# Tuning a nanobody against an RCK N-terminal domain-containing protein

Our target was an RCK N-terminal domain-containing protein from Cyanophyceae.

Target sequence: MAKLHQVNSSDKLLRWLHPGQFDWDEKRPTSAAFKDDEMSVDILCLTTIEESYDRAKKIGKNAVVSIPAELVIEKGLEVKHDPVDGNDAHAVILGKKTKSIAKFLATNCEVEIYPSKDEPS

Starting nanobody, numbered sequentially along the chain: QLQLVESGGGLVQAGGSLRLSCTASGSTNAMGWFRQGPGKEREFVASINWSGDDIYYVDSVKGRFTISRDNAKNTLYLQMNSLKSEDTAVYYCAAGSGFDVIGKLHWGKGTRVTVSS

Computed backbone of the complex, before any changes:
């Protein structure tokens, strides 16, 4: 059995966004991006932003944000490294994301790759 | 284990319509469709969450395809209108707790769609 990465407070976690999960007025994700009970992320130290984004595009995601693991742990949530076929960096953030937790994460993440904002053509 | 059974594929002329169905053996939060055309990699088509308020389409099908689900029947639908020859593919139903990573999805066996000119 391969050893799992022990996520710690210095880690950063990458969250992929669907096109409708970005608020252009606030220039951040909507809280809907952070409500999944088993919320998938990539552990940044096990991948690159570009590699993570390439995987995200294959399932129709168009943006990537990063969340300090410290903030996730501060809210009492567990982060579990969960490698899957084709993504050794995959992890899940476990635990209930209340409205306030989801908004906190959405407000305190950094945008690593902005979604395309298509111009009228 | 979750079972997914697709139906509704067939031969259709370009410009025509088909409706695909996928029945799941249990409740799933996220469902969606992928397709694999001849000589191509499997590609994402559309996804929908349980409540139907988080829907996404690949650009090539926007305005032509509509994804929906009937949670009482554990059934996912794909209404395909204005079909083009490039829509020819095996269409796969996929489901999981989220549509975040391909390796955690459950897959149906696929249903073949052929669009003739």
């Amino acid at each position: 059995m391969a050893k799992l990465h022990q996520v710690n407070s210095s880690d950063k976690l990458l969250r992929w966004l669907h096109p409708g999960q970005f608020d252009w007025d606030e220039k951040r994700p909507t809280s809907a991006a952070f409500k999944d009970d088993e919320m998938s992320v990539d552990i940044l130290c096990l991948t690159t932003i570009e590699e993570s984004y390439d995987r995200a595009k294959k399932i129709g995601k168009n943006a990537v944000v990063s969340i300090p693991a410290e903030l996730v742990i501060e809210k009492g949530l567990e982060v579990k490294h969960d490698p899957v076929d084709g993504n050794d960096a995959h992890a899940v953030i476990l635990g209930k994301k209340t409205k306030s937790i989801a908004k906190f994460l959405a407000t305190n993440c950094e945008v690593e790759i902005y979604p395309s904002k298509d111009e009228p053509s | 284990q979750l079972q997914l059974v697709e139906s509704g594929g067939g031969l259709v002329q370009a410009g025509g319509s088909l409706r695909l169905s996928c029945t799941a053996s249990g409740s799933t939060n996220a469902m969606g469709w992928f397709r694999q055309g001849p000589g191509k990699e499997r590609e994402f088509v559309a996804s929908i969450n349980w409540s139907g308020d988080d829907i996404y389409y690949v650009d090539s099908v926007k305005g032509r395809f509509t994804i929906s689900r009937d949670n009482a029947k554990n059934t996912l639908y794909l209404q395909m209108n204005s079909l083009k020859s490039e829509d020819t593919a095996v269409y796969y139903c996929a489901a999981g707790s989220g549509f975040d990573v391909i390796g955690k999805l459950h897959w149906g066996k696929g249903t073949r769609v052929t669009v003739s000119s």

Every structure and every change in binding described here was predicted by computation, not measured.

## Trial 1: G103A

We begin with G103A, which tied with the starting design by the score. Neither nanobody could be placed reliably on the target, so we had no contacts to interpret. The start remained the incumbent, our best design so far.

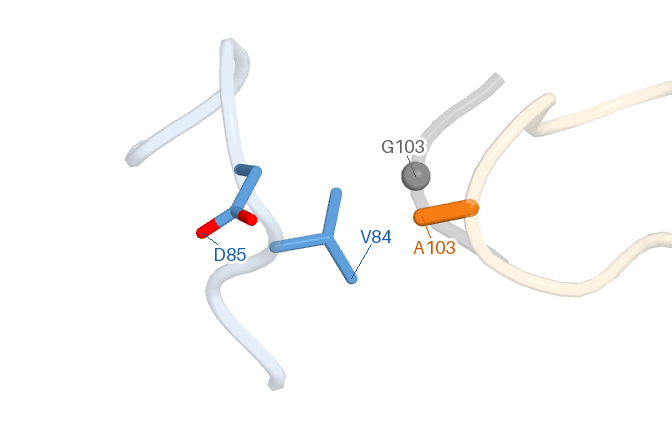
G103A is shown near target V84 and D85, with the old side chain gray, the new one orange and target residues blue. In every panel, a dashed line is a polar contact in that particular model; some don't hold up in repeat predictions, and the text doesn't count them.

## Trial 2: F99K/G103N

F99K/G103N was inferior by the score and was dropped. It traded an aromatic ring for a positive charge and a flexible glycine for an amide. With the binding geometry still uncertain, contacts could not explain the loss.

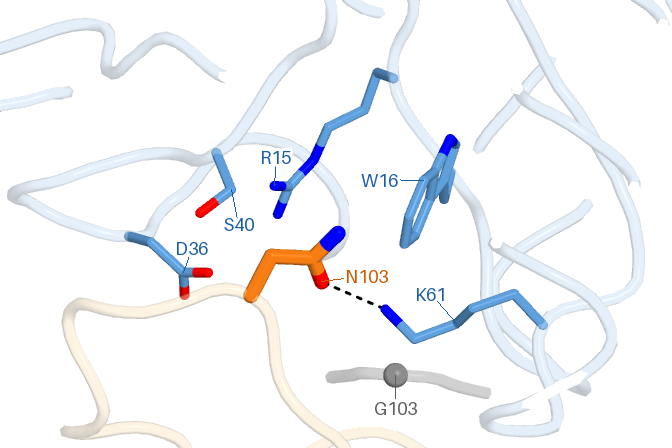
G103N is shown with target R15, W16, D36, S40 and K61, the old binder laid onto the new pose.

## Trial 3: G98T/G103A

G98T/G103A was superior by the score and became the incumbent. Now we had a credible pose: binder T98 grazed target D36 and S40, while binder A103 rested against target D85. Remember that G103A alone had made no difference, so the threonine mattered, by itself or together with the alanine. Replacing glycines may have steadied this binding loop.

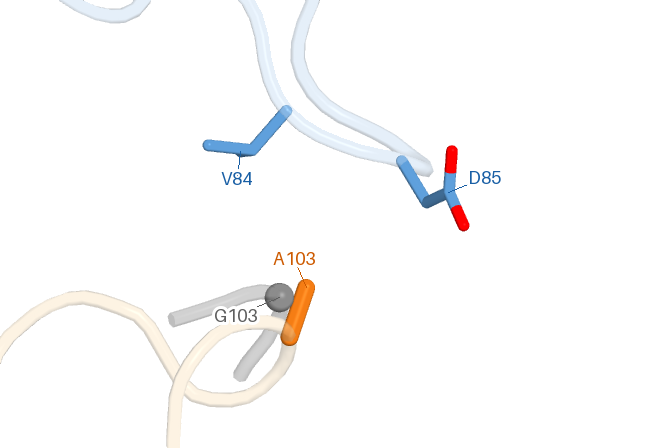
G103A is shown beside target V84 and D85.

## Trial 4: V101L/K104Y

By the score, V101L/K104Y was inferior to the incumbent. Binder V101 had nestled against target V84 and H90, and binder K104 had touched target V84 and formed a salt bridge with D82. The variant had no dependable pose. A bulkier leucine, the lost charge or both could have been responsible, and neither mutation was kept.

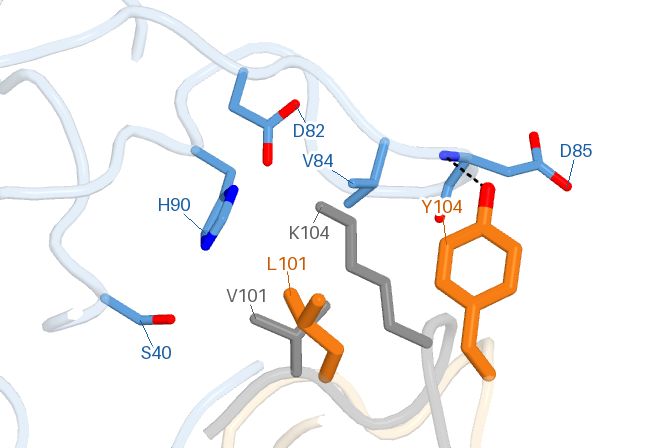
V101L/K104Y is shown with target S40, D82, V84, D85 and H90.

## Trial 5: D54Y/Y56E

D54Y/Y56E proved far inferior by the score. In the incumbent, D54 only brushed target Q21, but Y56 lay against target H18 and P19. After the mutations, the nanobody's placement became uncertain. Putting a carboxylate where a ring had packed was a plausible cause, though this pair could not establish that.

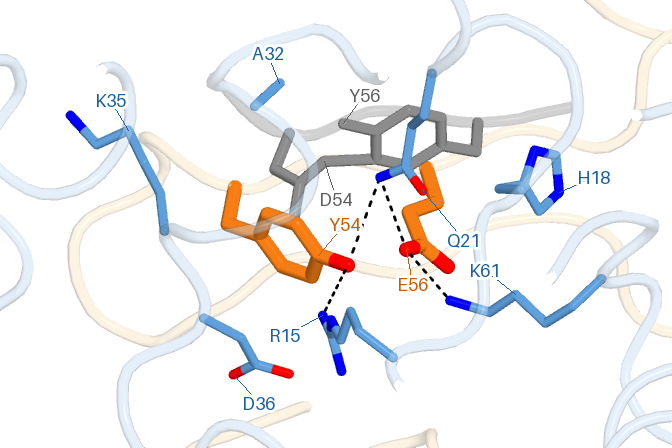
D54Y/Y56E is shown with target R15, H18, Q21, A32, K35, D36 and K61.

## Trial 6: Y56S

Y56S came out about level by the score. The small serine gave up the ring's packing against target H18 and P19 and only skimmed H18 and G60. So the ring seemed dispensable in this background, at least with a small, neutral replacement. The incumbent kept its tyrosine.

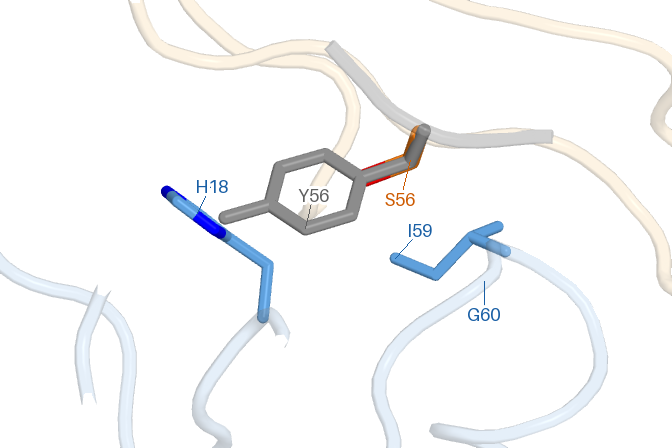
Y56S is shown with target H18, I59 and G60, the old binder laid onto the new pose.

## Trial 7: D54R

D54R left the score essentially unchanged, and the aspartate stayed. The arginine exchanged a faint contact with target Q21 for a salt bridge to target D36. Why no gain? Perhaps the cost of shedding water and ordering a long side chain cancelled the attraction.

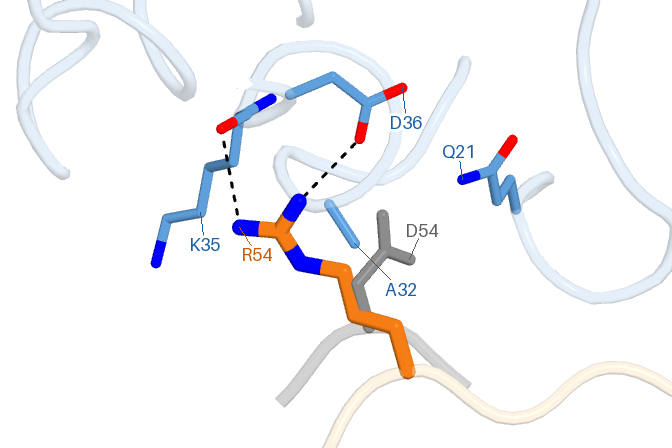
D54R is shown with target Q21, A32, K35 and D36.

## Trial 8: K104R

K104R was superior by the score and was carried forward. Both side chains formed a salt bridge with target D82, and arginine actually lost lysine's packing against target V84. Its flat guanidinium group may have met the carboxylate with better hydrogen-bonding geometry.

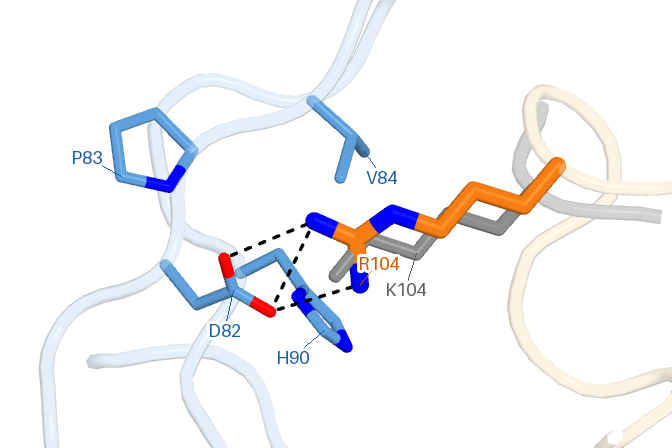
K104R is shown with target D82, P83, V84 and H90.

## Trial 9: Y56Q/D100S

The score put Y56Q/D100S far inferior to the incumbent. Binder Y56 had leaned on target H18, P19 and G60. Binder D100 had formed salt bridges with target R15 and K61 and touched S40, despite the like charge of target D36 nearby. No reliable pose survived. Losing those bridges was the likelier cause, but neither mutation was tried alone.

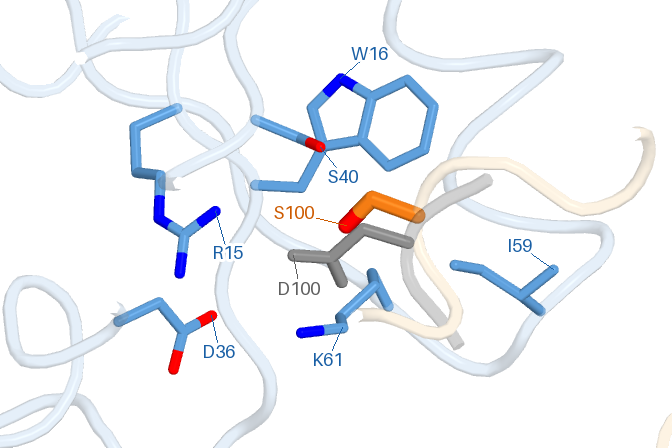
D100S is shown with target R15, W16, D36, S40, I59 and K61.

## Trial 10: F99M

F99M gave us a new incumbent, superior by the score. Phenylalanine and methionine each made only glancing contact with target I59, so their contacts did not explain the gain. Elsewhere in this new model, binder D54 hydrogen-bonded to target H18, and binder Y56 to the backbone of target I59.

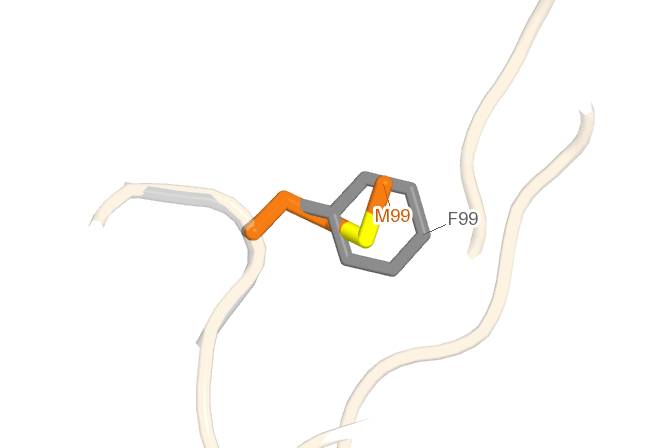
F99M is shown with no target residue close enough to be drawn.

## Trial 11: Y56F/A103V

Y56F/A103V was inferior by the score and was set aside. Binder F56 still met target H18 and G60, but exchanged K61 for P19 and lacked the hydroxyl to bond with the I59 backbone. Binder V103 added target V84 to the existing D85 contact. The missing hydrogen bond may have outweighed that extra packing, or valine may itself have fitted poorly.

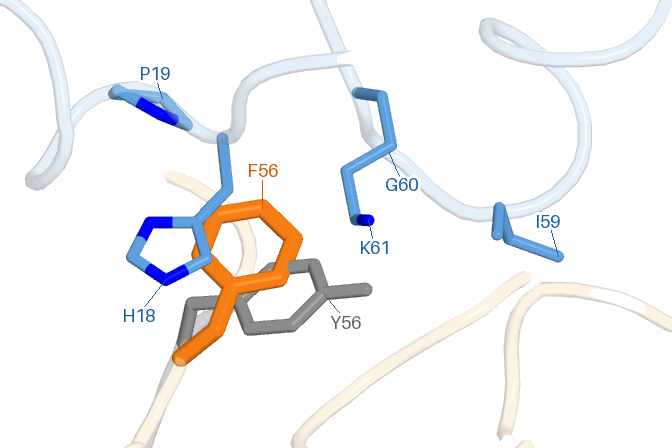
Y56F is shown with target H18, P19, I59, G60 and K61.

## Trial 12: D54N

D54N turned out inferior by the score. Asparagine, similar in shape but uncharged, lost the hydrogen bond to target H18 and found no lasting partner. Binder Y56 gained packing and a hydrogen bond with target Q21, evidently without making up the difference. This suggested that the aspartate's bond was useful in this incumbent.

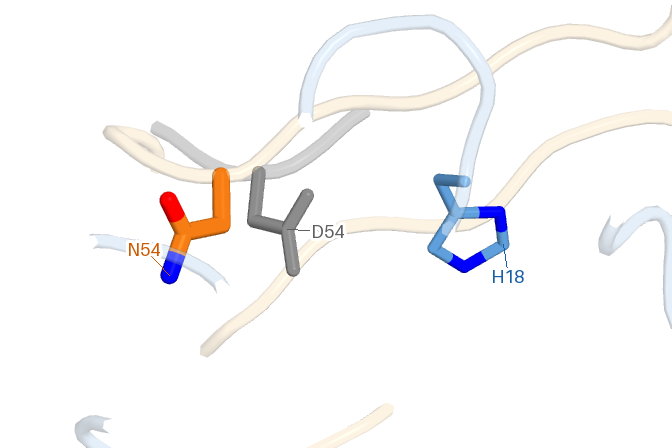
D54N is shown beside target H18.

## Trial 13: Y56E

Y56E, this time on its own, was far inferior by the score. Glutamate lay against target H18 and Q21, losing the G60 and K61 contacts and the bond to the I59 backbone. Why had serine been tolerated? It was neutral, and it was tried before that bond appeared, so both charge and background may have mattered.

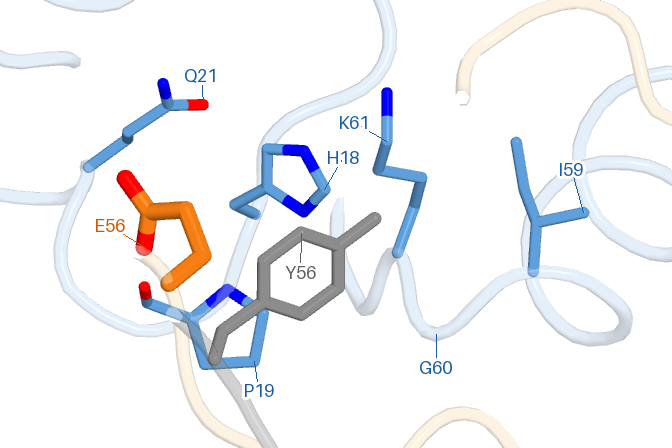
Y56E is shown with target H18, P19, Q21, I59, G60 and K61.

## Trial 14: D54L/Y56F

D54L/Y56F was inferior by the score, and the incumbent stood. Binder L54 scarcely reached target D36, while binder F56 settled against target H18 and Q21. The hydrogen bonds to target H18 and the I59 backbone were both gone, and hydrophobic contact apparently could not replace them.

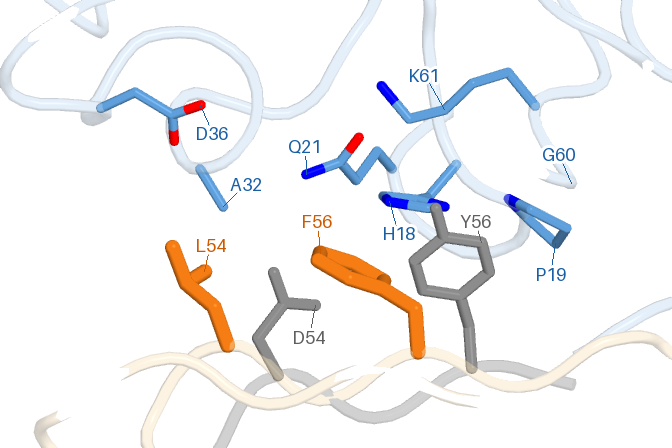
D54L/Y56F is shown with target H18, P19, Q21, A32, D36, G60 and K61.

## Trial 15: S97K/M99I

By the score, S97K/M99I was superior, and both mutations were kept. Binder S97 had lacked a consistent partner, whereas the longer, positive lysine formed a salt bridge with target E38. Binder I99, like methionine, only grazed target I59. The bridge was the natural explanation, although we could not separate the two contributions.

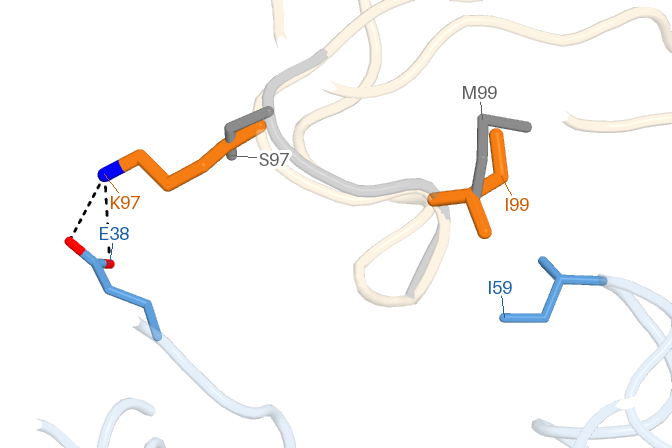
S97K/M99I is shown with target E38 and I59.

## Trial 16: S47H

S47H was superior by the score and took over as incumbent. Neither serine nor histidine made sustained contact with the target. However, binder I99 now packed against target I59, while binder D100 ceased to. The benefit may have been indirect, giving that hydrophobic target residue a better-matched neighbor.

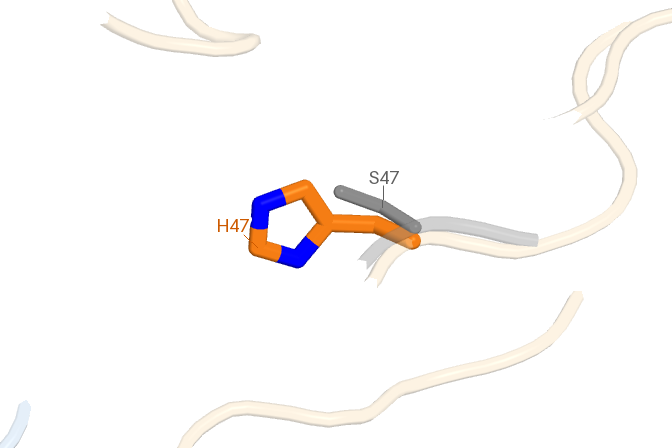
S47H is shown with no target residue close enough to be drawn.

## Trial 17: T98N

T98N was on a par with the incumbent by the score and was not adopted. Where threonine had brushed target S40, asparagine hydrogen-bonded to it and to the target's E38 backbone. Meanwhile, binder D100 picked up contacts with target W16 and I59, and binder D54 came near the like-charged target D36. Those shifts may have offset the new bonds.

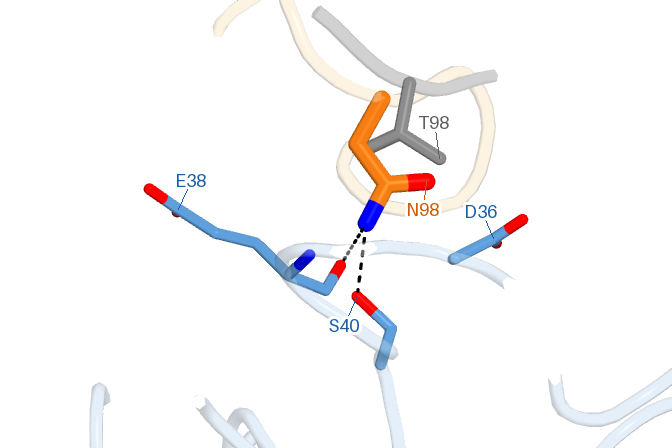
T98N is shown with target D36, E38 and S40.

## What this target wants from a binder

The best design came from trial 16 and carried S47H/S97K/G98T/F99I/G103A/K104R. It was far superior to the start by the score, with a confidently predicted interface.

Final sequence: QLQLVESGGGLVQAGGSLRLSCTASGSTNAMGWFRQGPGKEREFVAHINWSGDDIYYVDSVKGRFTISRDNAKNTLYLQMNSLKSEDTAVYYCAAGKTIDVIARLHWGKGTRVTVSS

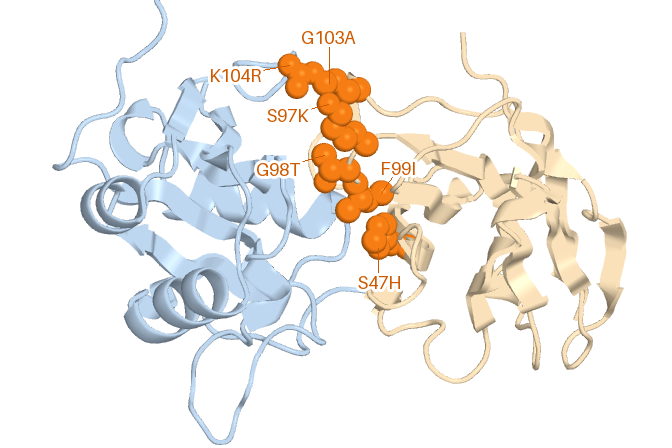
The final complex is shown with the target pale blue, the binder pale orange and side chains that differ from the start as orange spheres.

So what should you take away? The predictions favored a binder loop with charges matched to the target: K97 facing target E38, D100 bridging target R15 and K61, and arginine over lysine at 104, facing target D82. Between those charges they favored aliphatic side chains, with binder I99 and I102 on target I59, binder V101 on target V84 and H90, and binder A103 on target D85.

Outside that loop, binder F44 covered target I59 and G60, though it was never varied. The later models preferred aspartate at binder position 54, bonding to target H18, and tyrosine at 56, offering both a ring and a hydroxyl. Binder T98 and H47 seemed to help indirectly.

The predictions argued most clearly against glutamate at binder position 56. They also disfavored paired mutations that removed the charge at 100 or 104, or the hydroxyl at 56. And a new salt bridge or hydrogen bond did not always improve predicted binding, so judge each one alongside what changes around it.